# Mutations in a nanobody against a DUF3253 domain-containing protein

The target is a DUF3253 domain-containing protein from Micrococcales, and the sequence used may be a single domain of it. The site is mostly helical, with small hydrophobic side chains among charged ones.

Target sequence: MGERGEPWWEDRSGDGFDERIAAALRALARKRNESSICPSDVARTVGGESWRAVMPDVRRVAAALADREEIVVTQKGEPVSIREARGPVRIIRGPKL

Starting nanobody: QVQLQESGGGLVQAGDSLRLSCAASGRIFSNYAMGWFRQAPGKEREFVAASTWNTFYADSVKGRFTISRNNAKNTVYLQMNSLKPEDTAVYYCVAGVLIYDSDGYEFVDPVYWGQGTQVTVSS

Folding the sequences together gives this model.
């Protein structure tokens, strides 16, 4: 009996999960280059139907990538810190990506 | 230097089975979704199967093809049963971030592709 695809998001231990989220975040930001994405776009990509459970991890990874200027988090078109923002945010490609 | 390497292609008869393998670097295997695309002569590449947080299949192969993984070997497999002449194509192992939208399944750049392995199904 061969292995079948297990839910990827259920193995949330270690740096590997954060690296998968970062890969998704970078790929989506590059694809949307001149338009924004939502954190939930990233969460759905990594976790599918279970995306809500992934949202805290996406926000943590987004904060790290924003610190590295790979992305910019915005509200109403203005850069904000995702750590301090309340309500919906957008993510756009940053100057270091 | 080779990040994805397919094996297992060949010439078979309709109704036969064939198993393709793709060995990946550990970094690629752990960080990205793995999948298979195929390209028949004169046609565009088309999605076949992917292994991400779940498994996904093109409608044309559902019930006949199974994607699976051996994580210890950083290897993904495509088991192809009940092969038809229409399955004749070059099969590519692919890795990247997989999305699904109105246009179907798509890997977003950067995408890693293998060199391809030929599968020929004679009638």
């Amino acid at each position: 009996m061969g292995e079948r695809g297990e839910p990827w998001w259920e193995d949330r231990s270690g740096d590997g999960f954060d690296e998968r989220i970062a890969a998704a975040l970078r790929a989506l930001a590059r694809k949307r280059n001149e338009s924004s994405i939502c954190p939930s776009d990233v969460a759905r990509t990594v976790g599918g139907e279970s995306w809500r459970a992934v949202m805290p991890d996406v926000r943590r990874v987004a904060a790290a990538l924003a610190d590295r200027e790979e992305i910019v988090v915005t509200q109403k078109g203005e850069p904000v810190s995702i750590r301090e923002a309340r309500g919906p945010v957008r993510i756009i490609r940053g100057p270091k990506l | 230097q080779v990040q994805l390497q397919e094996s297992g292609g060949g010439l078979v008869q309709a109704g036969d089975s064939l198993r393709l393998s793709c060995a990946a670097s550990g970094r690629i295997f752990s960080n990205y979704a793995m999948g298979w695309f195929r390209q028949a002569p004169g046609k565009e590449r088309e999605f076949v199967a992917a292994s991400t947080w779940n498994t996904f299949y093109a409608d044309s192969v559902k019930g006949r093809f199974t994607i699976s993984r051996n994580n210890a070997k950083n290897t993904v497999y495509l088991q192809m049963n009940s092969l038809k002449p229409e399955d004749t194509a070059v099969y590519y192992c692919v890795a990247g971030v997989l999305i699904y939208d109105s246009d179907g399944y798509e890997f977003v750049d950067p995408v890693y592709w293998g060199q391809g392995t030929q599968v020929t199904v004679s009638s």

Numbering is sequential along each chain. Initially, the nanobody's Tyr32 (CDR1) and Val97, Ile99, Glu106 and Val108 (CDR3) meet the target's helix between Ala23 and Lys31. Its Trp53 (CDR2) lies against target Trp8 and Val46 to Gly48.

All structures and binding effects here are computed, not measured. Each candidate is compared with the baseline, the best design so far, and every mutation is in the nanobody.

## Methionine in place of Tyr32, tyrosine in place of Ile99 and Asp109

These mutations are predicted to be strongly deleterious. In the baseline, Tyr32 packs against target Ala23, Ile99 rests on target Lys31, and Asp109 grazes target Ala27. The candidate cannot be placed reliably. Two packing residues change shape at once, a plausible cause, but no mutation can be singled out.

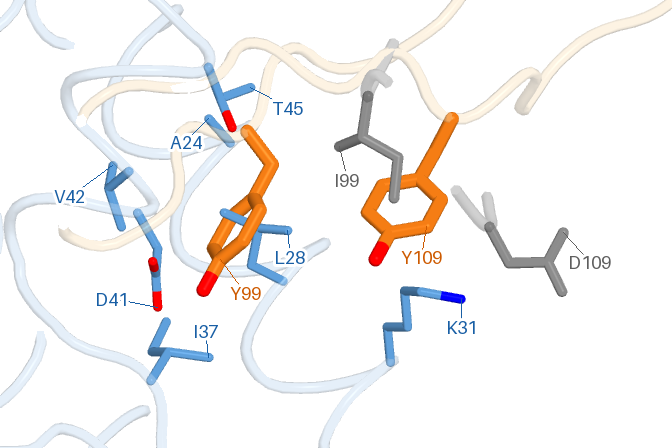
Tyrosines at 99 and 109, overlaid on the baseline pose near target Leu28, Lys31 and Thr45, with old side chains gray, new ones orange and target residues blue. Dashes in these pictures mark polar contacts in a single prediction; a bond that most other predictions lack is treated as absent in the text.

## Tryptophan in place of Tyr57, isoleucine in place of Val97, glutamate in place of Asp109

This candidate is inferior by the score, and its pose is uncertain. Tyr57 (CDR2) has no stable contact to lose and Asp109 is peripheral, but Val97 sits against target Ala23, Ala24 and Ala27. Isoleucine's extra carbon may crowd that patch, although its effect is not isolated.

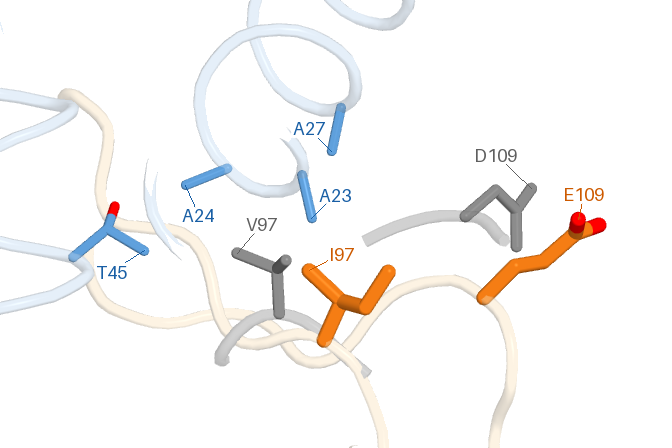
Isoleucine at 97 and glutamate at 109, with target Ala23, Ala24 and Ala27.

## Threonine in place of Asn31

The mutation is predicted to be beneficial and enters the baseline. Asn31 brushes target Trp8, Glu19, Arg20 and Ala23, and threonine keeps the last three light contacts. Nearby, nanobody Arg27 gains a salt bridge to target Glu19. The compact, branched threonine may settle CDR1 against the helix.

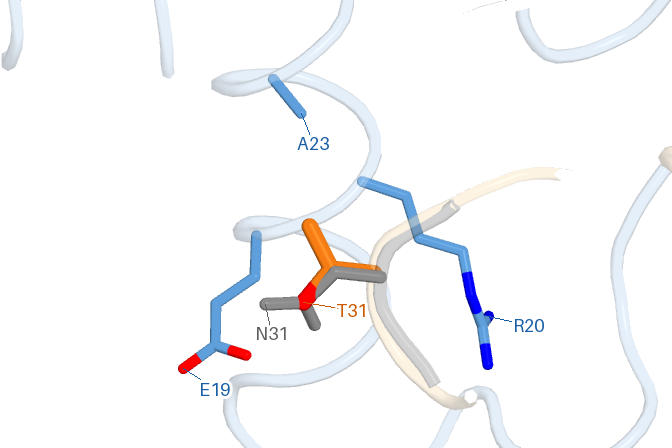
Threonine at 31, with target Glu19, Arg20 and Ala23.

## Aspartate in place of Ser102

Here the prediction is markedly harmful, and the baseline stands. Neither side chain at this CDR3 position contacts the target consistently. Nanobody Thr31 and Ile99 actually gain packing, against target Glu19 and Leu28 respectively, so the contacts do not explain the result.

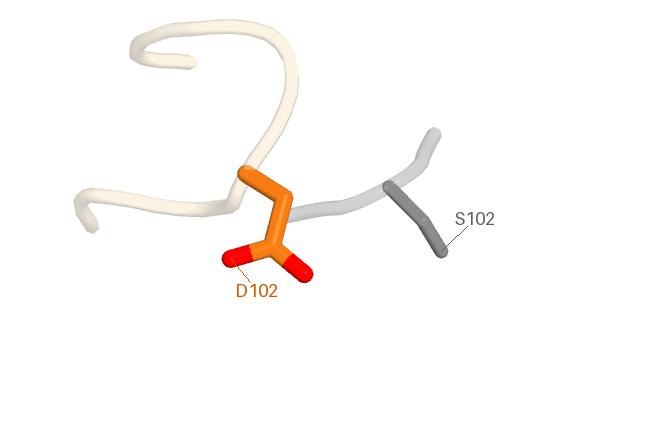
Aspartate at 102, with the baseline overlaid on the new pose and no target residue near enough to draw.

## Alanine in place of Thr52, serine in place of Thr55, tryptophan in place of Tyr57

By the score, this CDR2 candidate is far inferior. In the baseline, Thr52 lightly touches target Trp9 and Thr45, while Thr55 and Tyr57 skim target Glu3. No dependable pose emerges afterwards. Such faint contacts explain little, though trimming two threonines and enlarging a ring could reshape the loop.

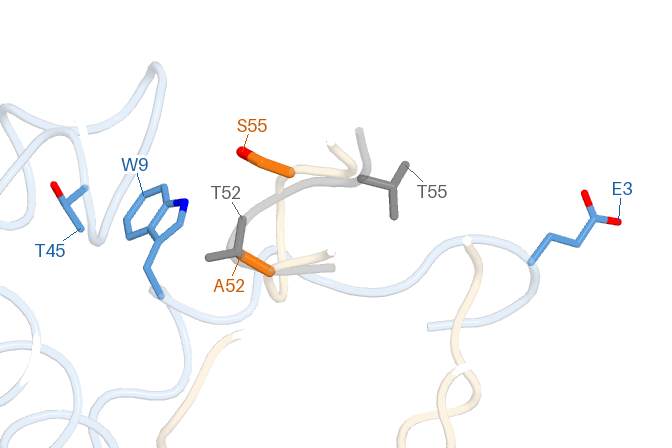
Alanine at 52 and serine at 55, with target Glu3, Trp9 and Thr45.

## Leucine in place of Ile28, proline in place of Asp109

The pair is predicted to be helpful, and both are carried forward. Position 28 (CDR1) makes no lasting contact either way, and proline grazes target Ala27 as aspartate does. The salt bridge from nanobody Arg27 to target Glu19 disappears, so it seems dispensable. Proline may stiffen CDR3, but the credit cannot be divided.

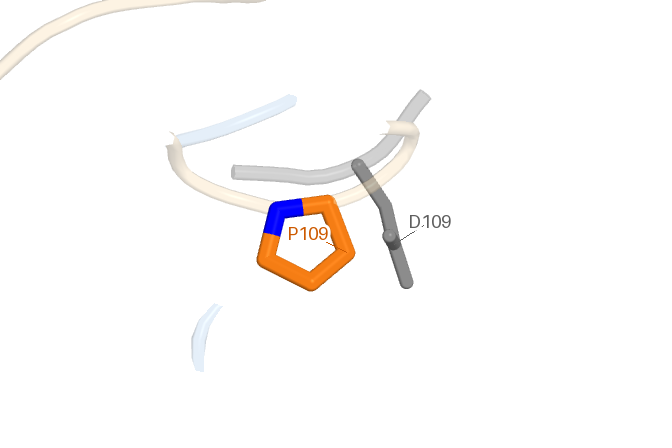
Proline at 109, with no target residue within drawing range.

## Lysine in place of Asn54, phenylalanine in place of Pro110

A strongly deleterious effect is predicted. Asn54 (CDR2) brushes target Arg4 and Gly5, whereas lysine reaches only Arg4, a like charge. Pro110 (CDR3) skims target Arg30, but phenylalanine packs against target Ala27, which nanobody Val108 loses.

The pose moves, restoring the nanobody's Arg27 salt bridge and bringing its Ile99 onto target Ala27 and Leu28. The new contacts apparently fail to compensate for the rearrangement.

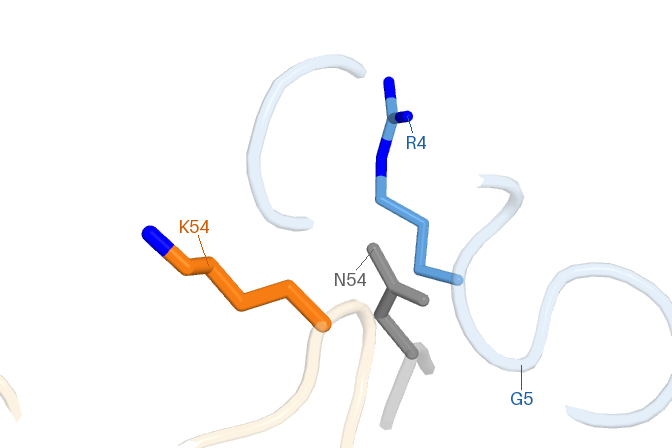
Lysine at 54, with target Arg4 and Gly5.

## Tyrosine in place of Asn54, aspartate in place of Glu106

This candidate is much inferior by the score and has no trustworthy pose. In the baseline, Glu106 forms a salt bridge with target Lys31. Aspartate keeps the charge but is one carbon shorter and may not reach. The bulky tyrosine, replacing light contacts with target Arg4 and Gly5, could also contribute.

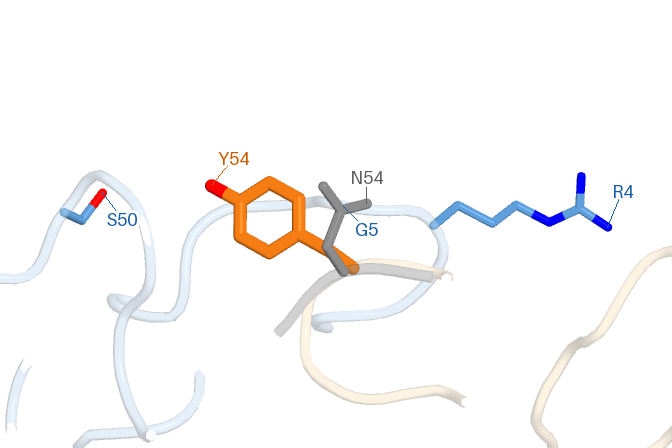
Tyrosine at 54, overlaid on the baseline pose near target Arg4, Gly5 and Ser50.

## Aspartate in place of Thr31, tyrosine in place of Trp53, glycine in place of Val108

Together these are predicted to be very harmful. Baseline Thr31 lies near target Glu19, Trp53 covers target Val46 to Gly48, and Val108 packs against target Ala27 and Lys31. The candidate's placement is unresolved. Aspartate might repel Glu19 and glycine removes a packing side chain, while the tyrosine cannot be judged separately.

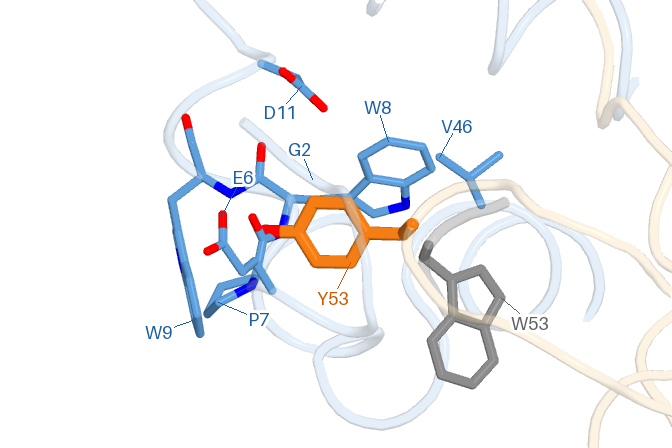
Tyrosine at 53, overlaid on the baseline pose near target Trp8, Trp9 and Val46.

## Asparagine in place of Ile99

This single mutation is predicted to be strongly deleterious. Isoleucine packs against target Lys31, whereas asparagine only brushes target Leu28, Lys31 and Thr45, and the pose changes. Lysine's long hydrocarbon stem probably suits a nonpolar partner better than an amide.

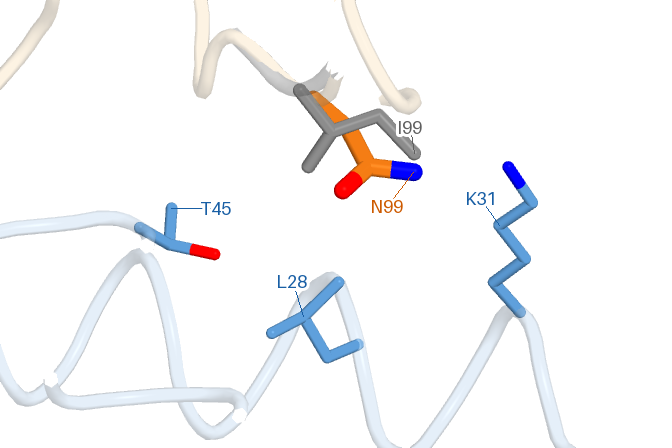
Asparagine at 99, with target Leu28, Lys31 and Thr45.

## Aspartate in place of Ser30, glutamine in place of Trp53, valine in place of Pro109

The combination is far inferior by the score, with no reliable binding geometry. Baseline Ser30 (CDR1) has a backbone hydrogen bond with target Arg20, and Pro109 just reaches target Ala27. Glutamine removes the flat ring over target Val46 to Gly48, which may matter, but all three loops change together.

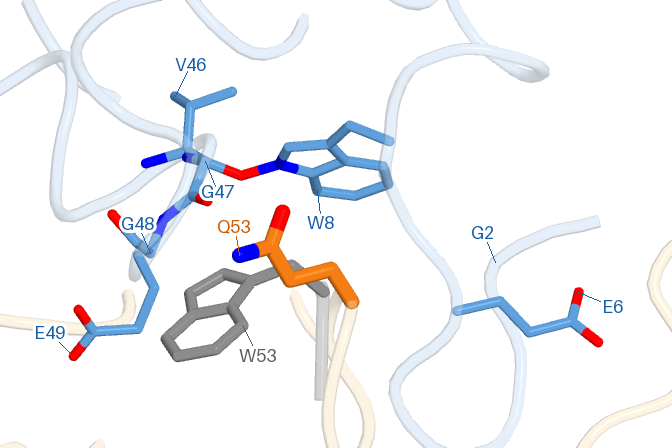
Glutamine at 53, overlaid on the baseline pose near target Val46, Gly47 and Gly48.

## Aspartate in place of Thr31, phenylalanine in place of Trp53, valine in place of Leu98

These mutations are predicted to be highly harmful, leaving the pose undetermined. Phenylalanine keeps a ring at 53, and Leu98 (CDR3) has only a marginal contact with target Thr45. Aspartate at 31 again accompanies a large loss, consistent with repulsion by target Glu19 but not proof of it.

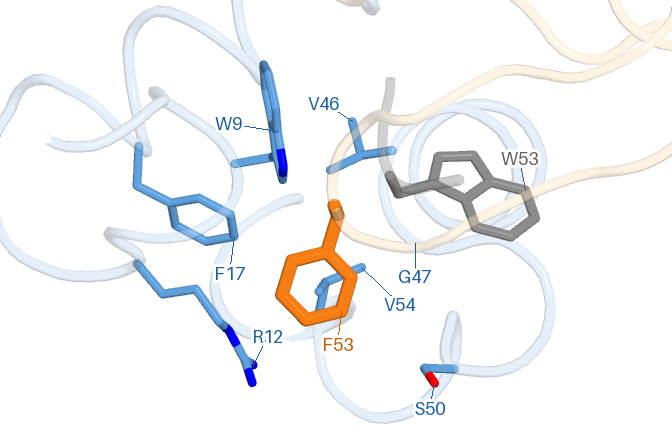
Phenylalanine at 53, with target Trp9, Phe17, Val46 and Gly47.

## Histidine in place of Trp53, serine in place of Pro110

The predicted effect is severely deleterious. In a shifted pose, histidine lies against target Pro7 and Trp9 instead of Val46 to Gly48, and serine loses proline's light contact with target Arg30. Nanobody Arg27 regains its salt bridge, and Thr31 packs against target Glu19 and Arg20. Leaving the Val46 patch may outweigh those gains.

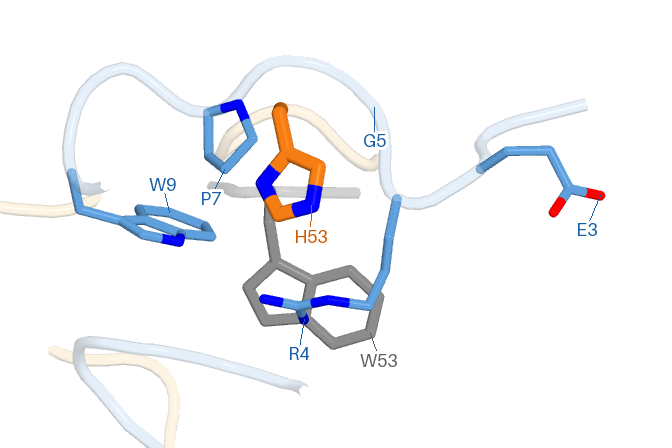
Histidine at 53, with the baseline overlaid on the new pose near target Pro7 and Trp9.

## Tyrosine in place of Trp53, asparagine in place of Thr55, aspartate in place of Ser102

This candidate is superior by the score and becomes the baseline. Tyrosine preserves the packing against target Val46, Gly47 and Gly48, where glycines let a flat ring approach the backbone. Asn55 drops threonine's faint contact with target Arg4, and Asp102 has no stable partner.

The contacts do not account for the gain. Both Tyr53 and Asp102 appear in earlier, much poorer candidates, so their effects seem to depend on context.

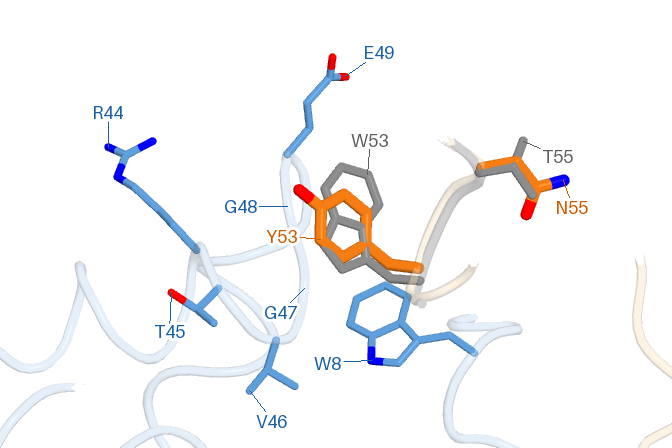
Tyrosine at 53 and asparagine at 55, with target Val46, Gly47 and Gly48.

## Methionine in place of Val97, tryptophan in place of Leu98

Enlarging these neighbors is predicted to be very harmful, and no credible pose remains. Val97 fits against target Ala23, Ala24 and Ala27, while Leu98 grazes target Thr45. As with isoleucine at 97, crowding is a reasonable inference, though tryptophan could be responsible.

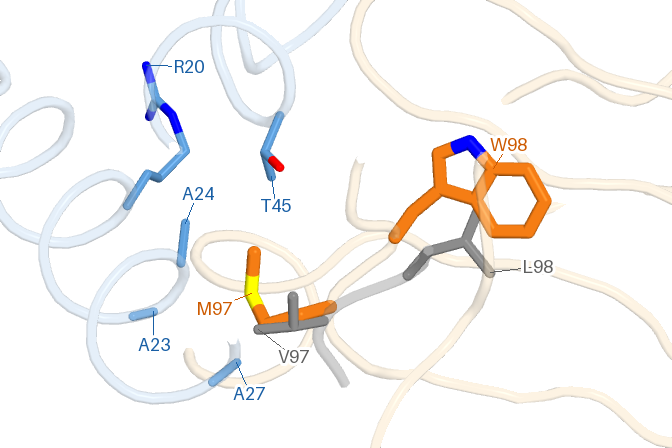
Methionine at 97 and tryptophan at 98, with target Ala23, Ala24, Ala27 and Thr45.

## Aspartate in place of Phe29, tryptophan in place of Val108

By the score this pair is greatly inferior, and its placement is uncertain. Phe29 has no persistent target contact but may support CDR1 from within, a role ill suited to a charge. Tryptophan may be too large for valine's spot against target Ala27 and Lys31.

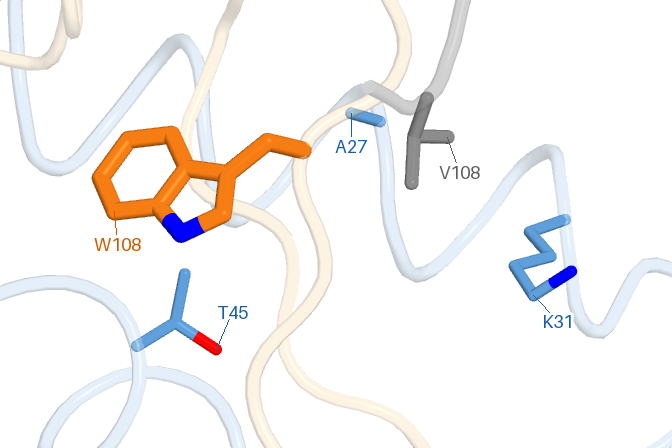
Tryptophan at 108, overlaid on the baseline pose near target Ala27, Lys31 and Thr45.

## The final design

The best design carries Leu28, Thr31, Tyr53, Asn55, Asp102 and Pro109. It is far superior to the start by the score, and its interface is predicted with confidence.

Final nanobody: QVQLQESGGGLVQAGDSLRLSCAASGRLFSTYAMGWFRQAPGKEREFVAASTYNNFYADSVKGRFTISRNNAKNTVYLQMNSLKPEDTAVYYCVAGVLIYDDDGYEFVPPVYWGQGTQVTVSS

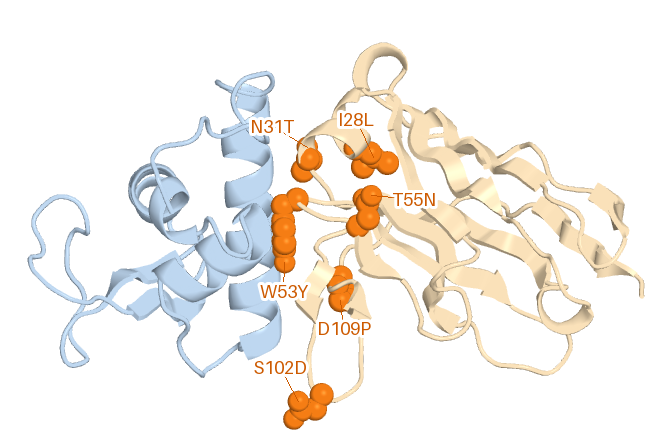
The final complex, with the target pale blue, the nanobody pale orange and side chains that differ from the start as orange spheres.

## What the predictions favor

The predictions favor compact hydrophobic side chains along the target's helix: nanobody Val97 on Ala23, Ala24 and Ala27, Val108 on Ala27 and Lys31, and Ile99 on Lys31. Glutamate at 106 supplies the salt bridge to that lysine. In CDR1, Tyr32 covers target Ala23, Ser30 has a backbone hydrogen bond with target Arg20, and Thr31 hydrogen-bonds to target Glu19 in the final model. Position 53 suits tyrosine or tryptophan, lying over target Val46 to Gly48.

Asparagine at 99 is the clearest interface mutation to avoid. Evidence from combined mutations also argues against enlarging 97, resizing 108, shortening Glu106, placing aspartate at 31 or replacing Pro110. Extra contacts are no guarantee of stronger predicted binding, particularly when the pose moves to make them.